The target was a peptidoglycan binding-like domain-containing protein from Hyphomicrobiales.

Target sequence: MTEPDSWGSGATSAAGTKTPQGATLVSRAQTLLNKLGYDVGVPDGLAGEKTRTGVKRFQERNGLAQTGEVTIPLVTQLEALAS

Starting minibinder sequence: SSAERRRSLLILANILTVLEAAKKGFTKKDLAILANAKKSGRKSDIANAIVKLAKKYGKGSPLLKGITEKEMIAATAENAEDAMLFIKDVLANQ

Predicted complex (target, then binder):
């Protein structure tokens, strides 16, 4: 990457939340889901069945379509609720 | 305050949820609006671009009910890095 990802912000910016839908976005979602009690295992950046199930449970409790998909809007919502 | 931060991020999350659902139908003009904001990088330009599309695609959406345009601009500008990630993702997948 040509830009540094050294920003450690919880409130103003987070390098992990800048990444597209890839391994880093998935790992960030997994970390946040675990923090909120949706045990999805190790935040390894791999959207396996445990992660999909945790995402669907989160979506159900929050009145969202249960796609099981890690997306930027999902991570933004997770960041809000875990903050 | 943390409640203000939470509300701000939730407003942005709702905006981006509306746009995520609509993105397959973005016109060339819509994509150009996002590309110009990406090129600029200024928080105000990012917020104006995102909110312009939110108004276009979010008419009647319960996700945006009770949220004023001023609030949407503020929430997006305050969280411009998340909004920029969304913009980059949309443009990369066209």
């Amino acid at each position: 990457m040509t830009e540094p990802d050294s920003w450690g912000s919880g409130a103003t910016s987070a390098a992990g939340t800048k990444t597209p839908q890839g391994a880093t976005l998935v790992s960030r979602a997994q970390t946040l889901l675990n923090k909120l009690g949706y045990d999805v295992g190790v935040p390894d950046g791999l959207a396996g069945e445990k992660t999909r199930t945790g995402v669907k449970r989160f979506q159900e409790r929050n009145g969202l379509a249960q796609t099981g998909e890690v997306t930027i809007p999902l991570v933004t919502q997770l960041e809000a609720l875990a903050s | 305050s943390s409640a203000e931060r939470r509300r701000s991020l939730l407003i942005l999350a709702n905006i981006l949820t509306v746009l995520e659902a609509a993105k397959k139908g973005f016109t060339k003009k819509d994509l150009a609006i996002l590309a110009n904001a990406k090129k600029s990088g200024r928080k105000s330009d990012i917020a104006n671009a995102i909110v312009k599309l939110a108004k276009k695609y979010g008419k009647g959406s319960p996700l945006l009910k009770g949220i004023t345009e001023k609030e949407m601009i503020a929430a997006t500008a305050e969280n411009a890095e998340d909004a920029m990630l969304f913009i980059k993702d949309v443009l990369a997948n066209q």

All structures and binding effects described here were predicted by computer, not measured.

Round 1 made the change L16H in helix 1 of the binder, and computed binding went down sharply. Leu16 had rested against the target's Pro73, whereas the histidine variant could not be placed on the target with confidence. A proline ring offers a small nonpolar surface and no hydrogen-bond donor, so it probably suited leucine better than a polar imidazole. The starting design remained the incumbent, the best design so far.

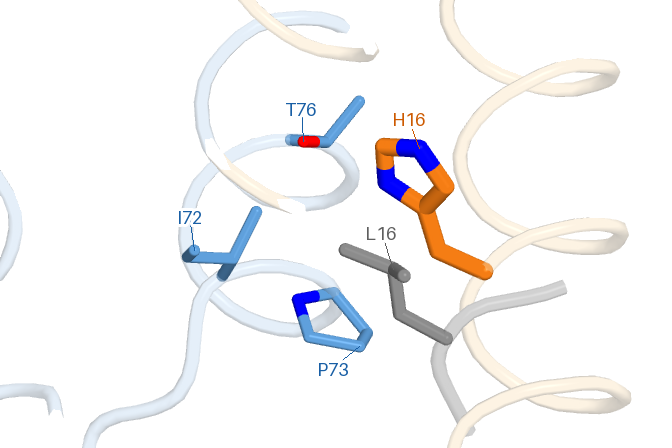
L16H near target Ile72, Pro73 and Thr76, with the old side chain in gray, the new one in orange and target residues in blue. Dashes in these pictures mark polar contacts in a single prediction; the discussion ignores those that don't recur across predictions.

In round 2, L9Y was computed to be strongly unfavorable. The binder's Leu9, also in helix 1, had lain against target Glu79 and Ala80. With tyrosine there, no reliable binding mode emerged. The longer, rigid aromatic side chain may not have fitted where the two helices approached each other.

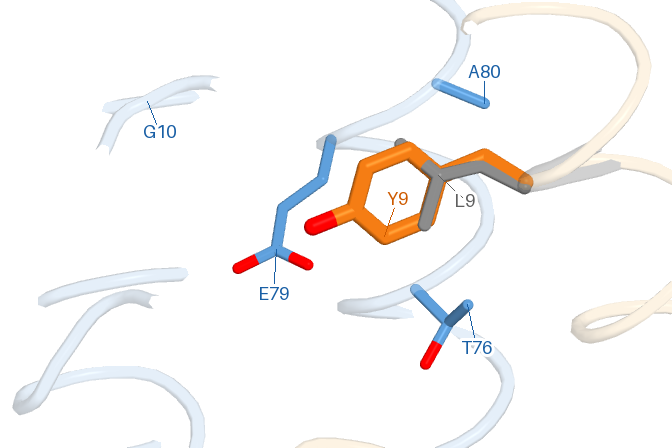
L9Y laid onto the incumbent's pose, with target Gly10, Thr76, Glu79 and Ala80.

Round 3 tested L12I, which was far inferior by the score. Leu12 in binder helix 1 had sat against target Thr76; isoleucine only grazed that residue, and the binder shifted. Since the two side chains are equal in size and similarly hydrophobic, shape was the likely cause. Isoleucine branches next to the backbone, while leucine carries its fork farther out.

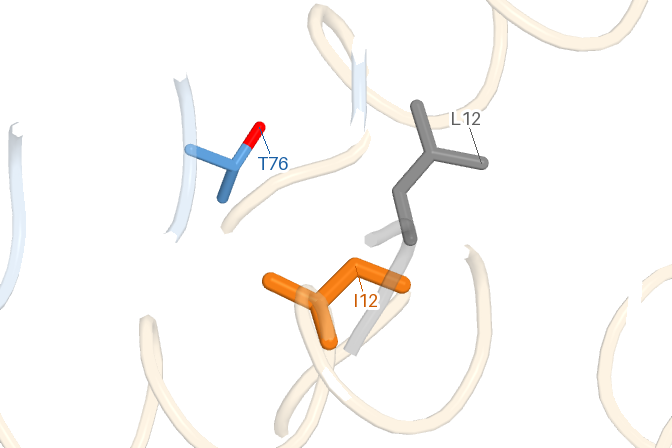
L12I beside target Thr76.

With R6G in round 4, computed binding went down. Arg6, near the start of binder helix 1, had leaned on target Ala80. Glycine kept only faint contact with Ala80 and Ser83, and the pose moved. Removing the side chain took away a surface that could cover the alanine methyl group, and glycine may also have loosened the helix.

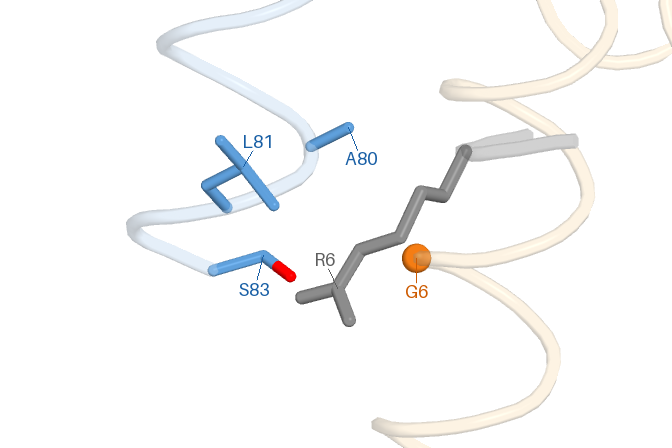
R6G with target Ala80, Leu81 and Ser83.

A13P, in round 5, brought a large drop in computed binding. Proline still met target Thr76 and Gln77, as the binder's Ala13 had, but the pose shifted and two other contacts disappeared: binder Leu9 with target Glu79, and binder Leu10 with target Ala80. Proline cannot donate a backbone hydrogen bond, so it plausibly distorted helix 1 and displaced the preceding turn.

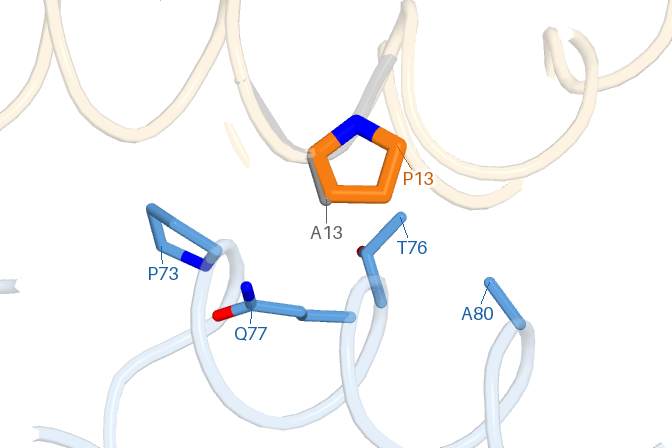
A13P with target Pro73, Thr76, Gln77 and Ala80, the old binder laid onto the new pose.

Round 6 introduced L16K, and the variant was much inferior by the score. In place of the contact between binder Leu16 and target Pro73, the prediction gave no dependable arrangement of the two proteins. Lysine has a nonpolar stem, but its charged tip is costly to bury. Together with histidine, it suggested that Pro73 was best covered by a fully hydrophobic side chain.

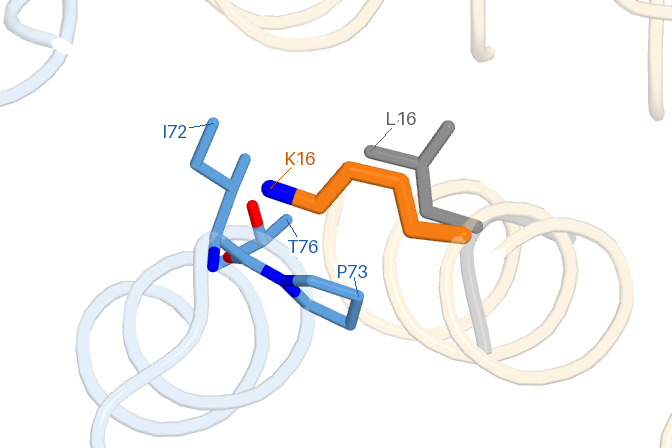
L16K laid onto the incumbent's pose, with target Ile72, Pro73 and Thr76.

The change in round 7, R6L, was computed to be highly unfavorable. The binder's Arg6 had contacted target Ala80, and with leucine the position of the whole binder became uncertain. Leucine would ordinarily be a reasonable partner for alanine, so the contacts did not explain the loss. Arginine's reach or charge may have mattered.

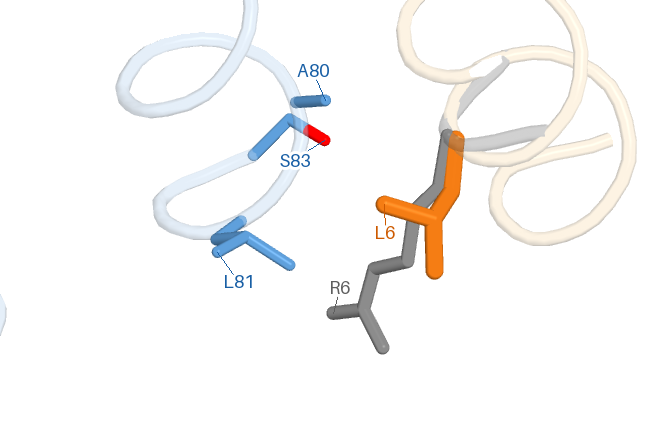
R6L laid onto the incumbent's pose, with target Ala80, Leu81 and Ser83.

Computed binding fell steeply with L10Y in round 8. Leu10 in binder helix 1 had nestled against target Ala80 and Leu81, whereas tyrosine kept just a slight touch on Ala80. The binder moved, perhaps because the ring was too bulky for the site. In the new pose, binder Asp82 gained a hydrogen bond to target Thr76, which evidently did not compensate.

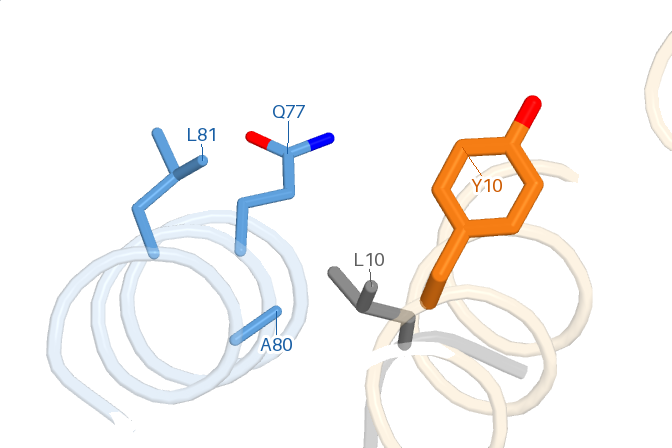
L10Y with target Gln77, Ala80 and Leu81.

Round 9 made the change K88E in binder helix 5, and computed binding went up. Lys88 had made no consistent contact with the target, and glutamate only brushed target Gln21. The pose shifted, however, bringing binder Leu85 against Gln21 and giving binder Asp82 a hydrogen bond to target Thr76. The benefit therefore seemed indirect, with the charge reversal allowing helix 5 to settle more closely. The K88E variant became the incumbent.

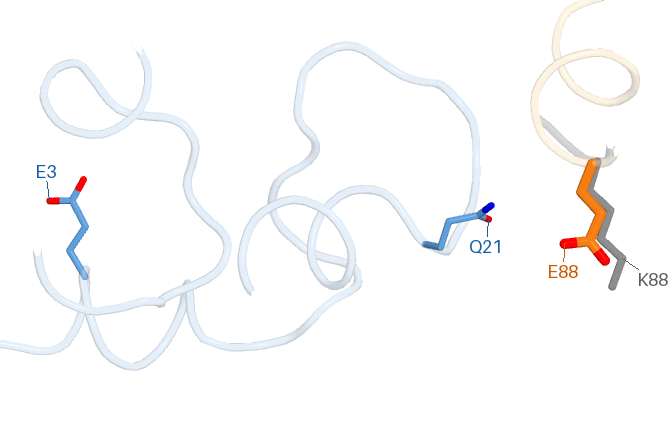
K88E with target Glu3 and Gln21.

In round 10, L12A proved far inferior to the new incumbent by the score. Alanine retained little of the contact that binder Leu12 had made with target Thr76, and binder Leu85 also lost its contact with target Gln21. As with isoleucine, a side chain lacking leucine's shape covered the threonine poorly, and here the effect appeared to spread to helix 5.

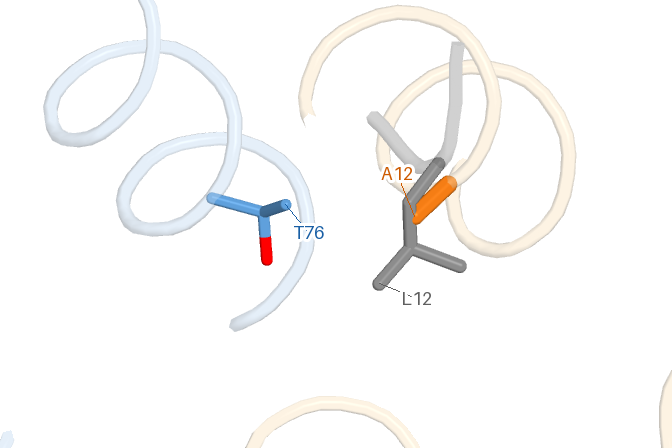
L12A beside target Thr76.

E88I was tried in round 11, and computed binding went down markedly. The binder's Glu88 had only skimmed target Gln21, yet the isoleucine variant had no well-defined placement on the target. So slight a contact could hardly explain the result. Glutamate had now outscored both a positive and a hydrophobic residue here, suggesting that its negative charge helped, beyond the mere removal of lysine.

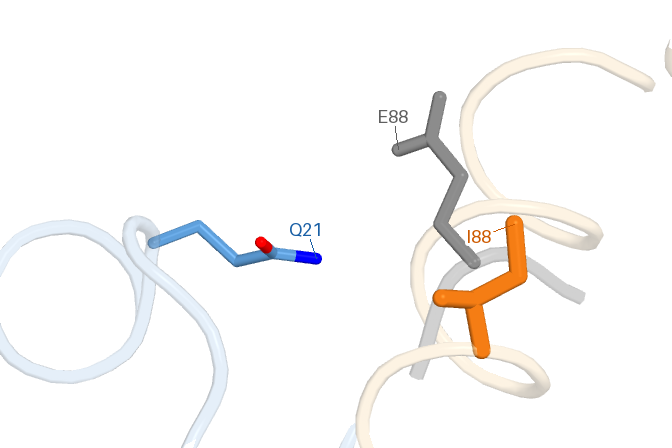
E88I laid onto the incumbent's pose, with target Gln21.

Round 12 tested A13Q, which was computed to be very unfavorable. The binder's Ala13 had fitted against target Thr76 and Gln77, and with glutamine the complex could no longer be modelled with confidence. There was probably too little room between the helices for a longer side chain. Alanine was both small and helix-forming, a combination that neither glutamine nor proline supplied.

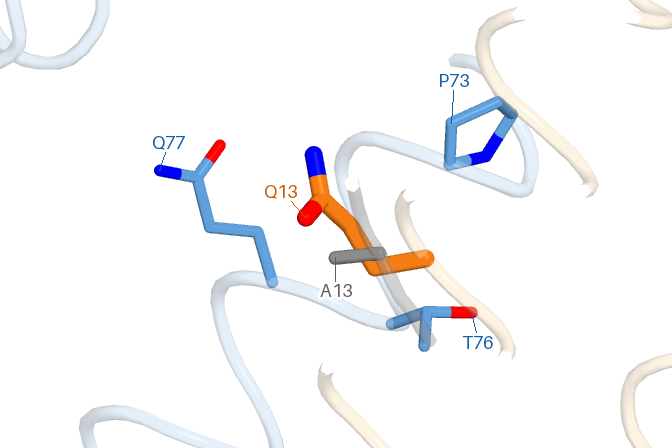
A13Q with target Pro73, Thr76 and Gln77.

For K38D, in round 13, computed binding went down. This position lay in binder helix 2, and neither lysine nor aspartate made lasting contact with the target. The hydrogen bond between binder Asp82 and target Thr76 was nevertheless lost. Local contacts offered no explanation, although aspartate is a poor helix former and might have altered the binder's fold subtly.

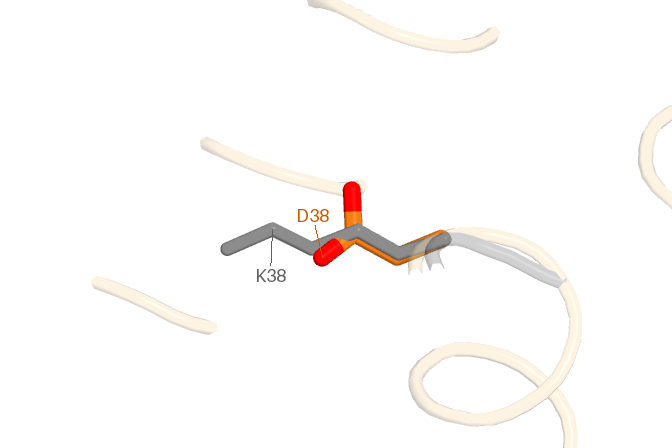
K38D with the old binder laid onto the new pose and no target residue close enough to be drawn.

In round 14, D89Y was far inferior by the score. Asp89 in binder helix 5 had rested on target Ile72, which tyrosine scarcely reached. Elsewhere, binder Arg6 gained a hydrogen bond to the backbone of target Ser83, and binder Leu10 came against target Leu81, but these did not offset the loss. Although Ile72 is hydrophobic, the space beside it seemed to suit a short side chain better than a large ring; losing the negative charge may also have contributed.

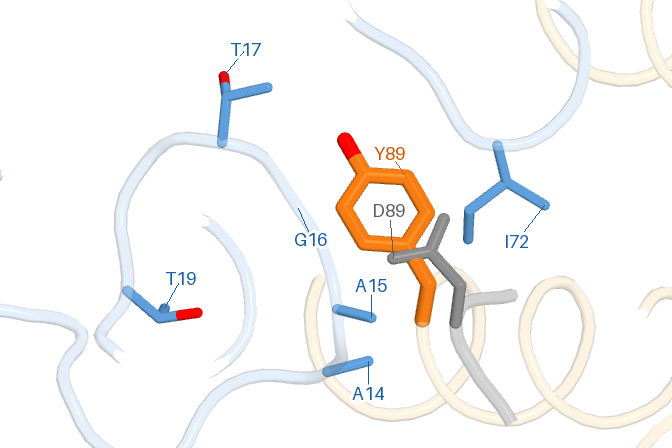
D89Y with target Ala14, Ala15, Gly16, Thr17, Thr19 and Ile72.

Round 15 introduced D82N, which was computed to be favorable. Asp82 in binder helix 5 had hydrogen-bonded to target Thr76, but it also lay close to the like charge of target Glu79. Asparagine kept the bond to Thr76 and added one to Glu79. Its amide is nearly the same size as the carboxylate but is neutral and can donate hydrogen bonds, so the change probably turned a repulsion into an attraction. This variant, carrying K88E and D82N, became the incumbent.

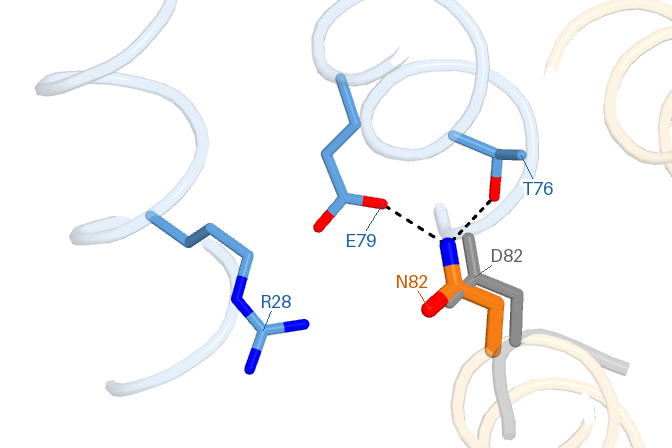
D82N with target Arg28, Thr76 and Glu79.

L10K, in round 16, left computed binding essentially unchanged, and the incumbent was retained. In that design, binder Leu10 lay against target Ala80, a contact that lysine made only weakly. Close hydrophobic contact here thus appeared dispensable. A flexible lysine can turn its charge toward solvent, which may explain why it was tolerated when the rigid tyrosine, in the starting design, was not.

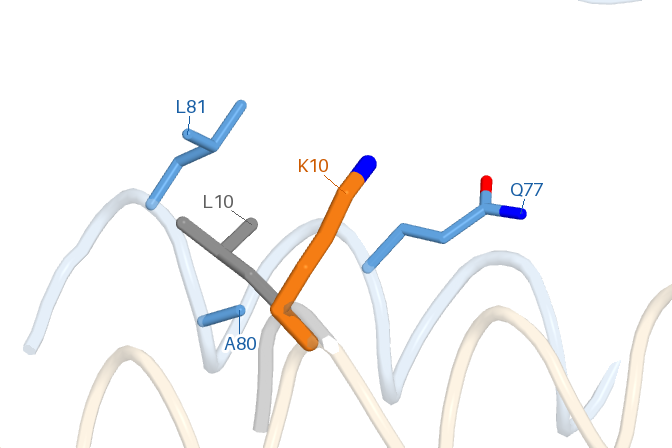
L10K with target Gln77, Ala80 and Leu81.

With L12P in round 17, computed binding declined. Proline preserved only a trace of the contact between binder Leu12 and target Thr76. The pose shifted, so that binder Leu10 gained contact with target Leu81 while binder Leu9 left target Glu79. Helix distortion may have played a part, but the feature shared by isoleucine, alanine and proline was weakened contact with Thr76.

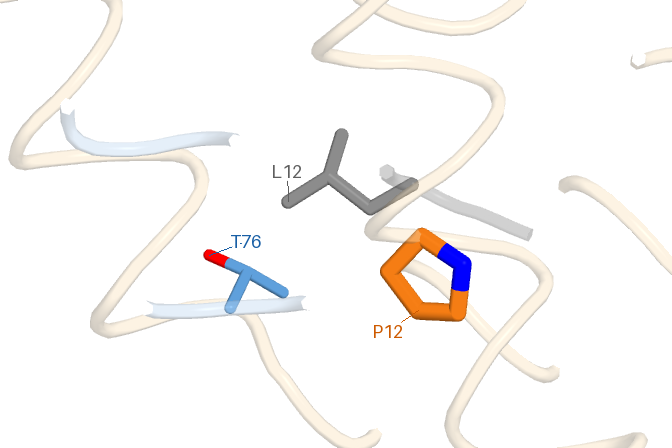
L12P beside target Thr76.

Round 18 applied R6L to the incumbent carrying K88E and D82N, and the change was computed to be unfavorable. This time the binder kept a defined pose, and its Leu6 lay against target Ala80 as Arg6 had. The penalty was smaller than in round 7, possibly because the revised helix 5 steadied the complex. The contacts again did not account for the preference for arginine.

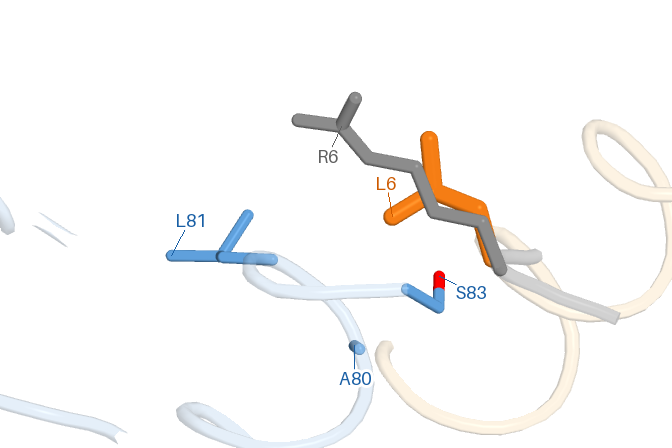
R6L with target Ala80, Leu81 and Ser83.

The best design overall was the incumbent from round 15, which differed from the start by K88E and D82N. It was far superior to the starting design by the score, and its interface was predicted with confidence.

Final sequence: SSAERRRSLLILANILTVLEAAKKGFTKKDLAILANAKKSGRKSDIANAIVKLAKKYGKGSPLLKGITEKEMIAATAENAENAMLFIEDVLANQ

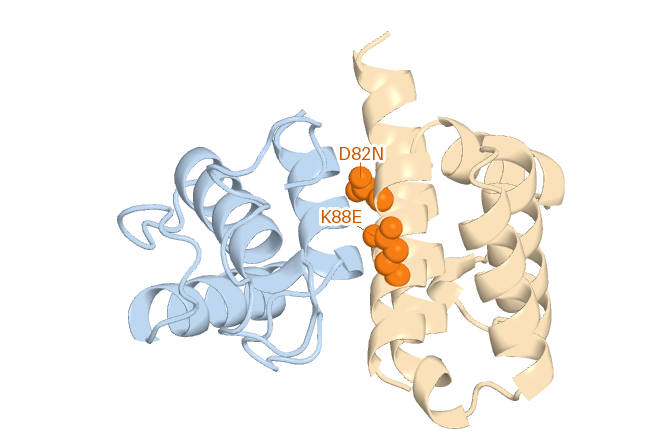
The final complex, with the target in pale blue, the binder in pale orange and the side chains changed from the start as orange spheres.

On this target, the predictions favored a closely fitting binder helix along the helical face formed by Pro73, Thr76, Gln77, Glu79 and Ala80. In binder helix 1, they favored leucine at position 9 against Glu79 and Ala80, at 12 against Thr76 and at 16 against Pro73, with a small alanine at 13 against Thr76 and Gln77. Arg6 was preferred to glycine or leucine beside Ala80, while position 10 accepted leucine or lysine. Binder Glu20 also contacted Pro73 but was not varied.

In binder helix 5, the predictions favored a neutral amide at position 82, hydrogen-bonded to target Thr76 and Glu79, along with glutamate at 88 and the short aspartate at 89. Binder Leu85, Phe86 and Asp89 together covered target Ile72, and Leu85 also met target Gln21 through both close contact and a backbone hydrogen bond; positions 85 and 86 were not tested.

The predictions disfavored a negative charge next to target Glu79, tyrosine at binder position 9, 10 or 89, polar residues at 16, glutamine at 13, proline or glycine where tried in helix 1, and aspartate at the distant position 38. Even isoleucine could not replace Leu12, suggesting that side-chain shape mattered on this face as much as hydrophobicity.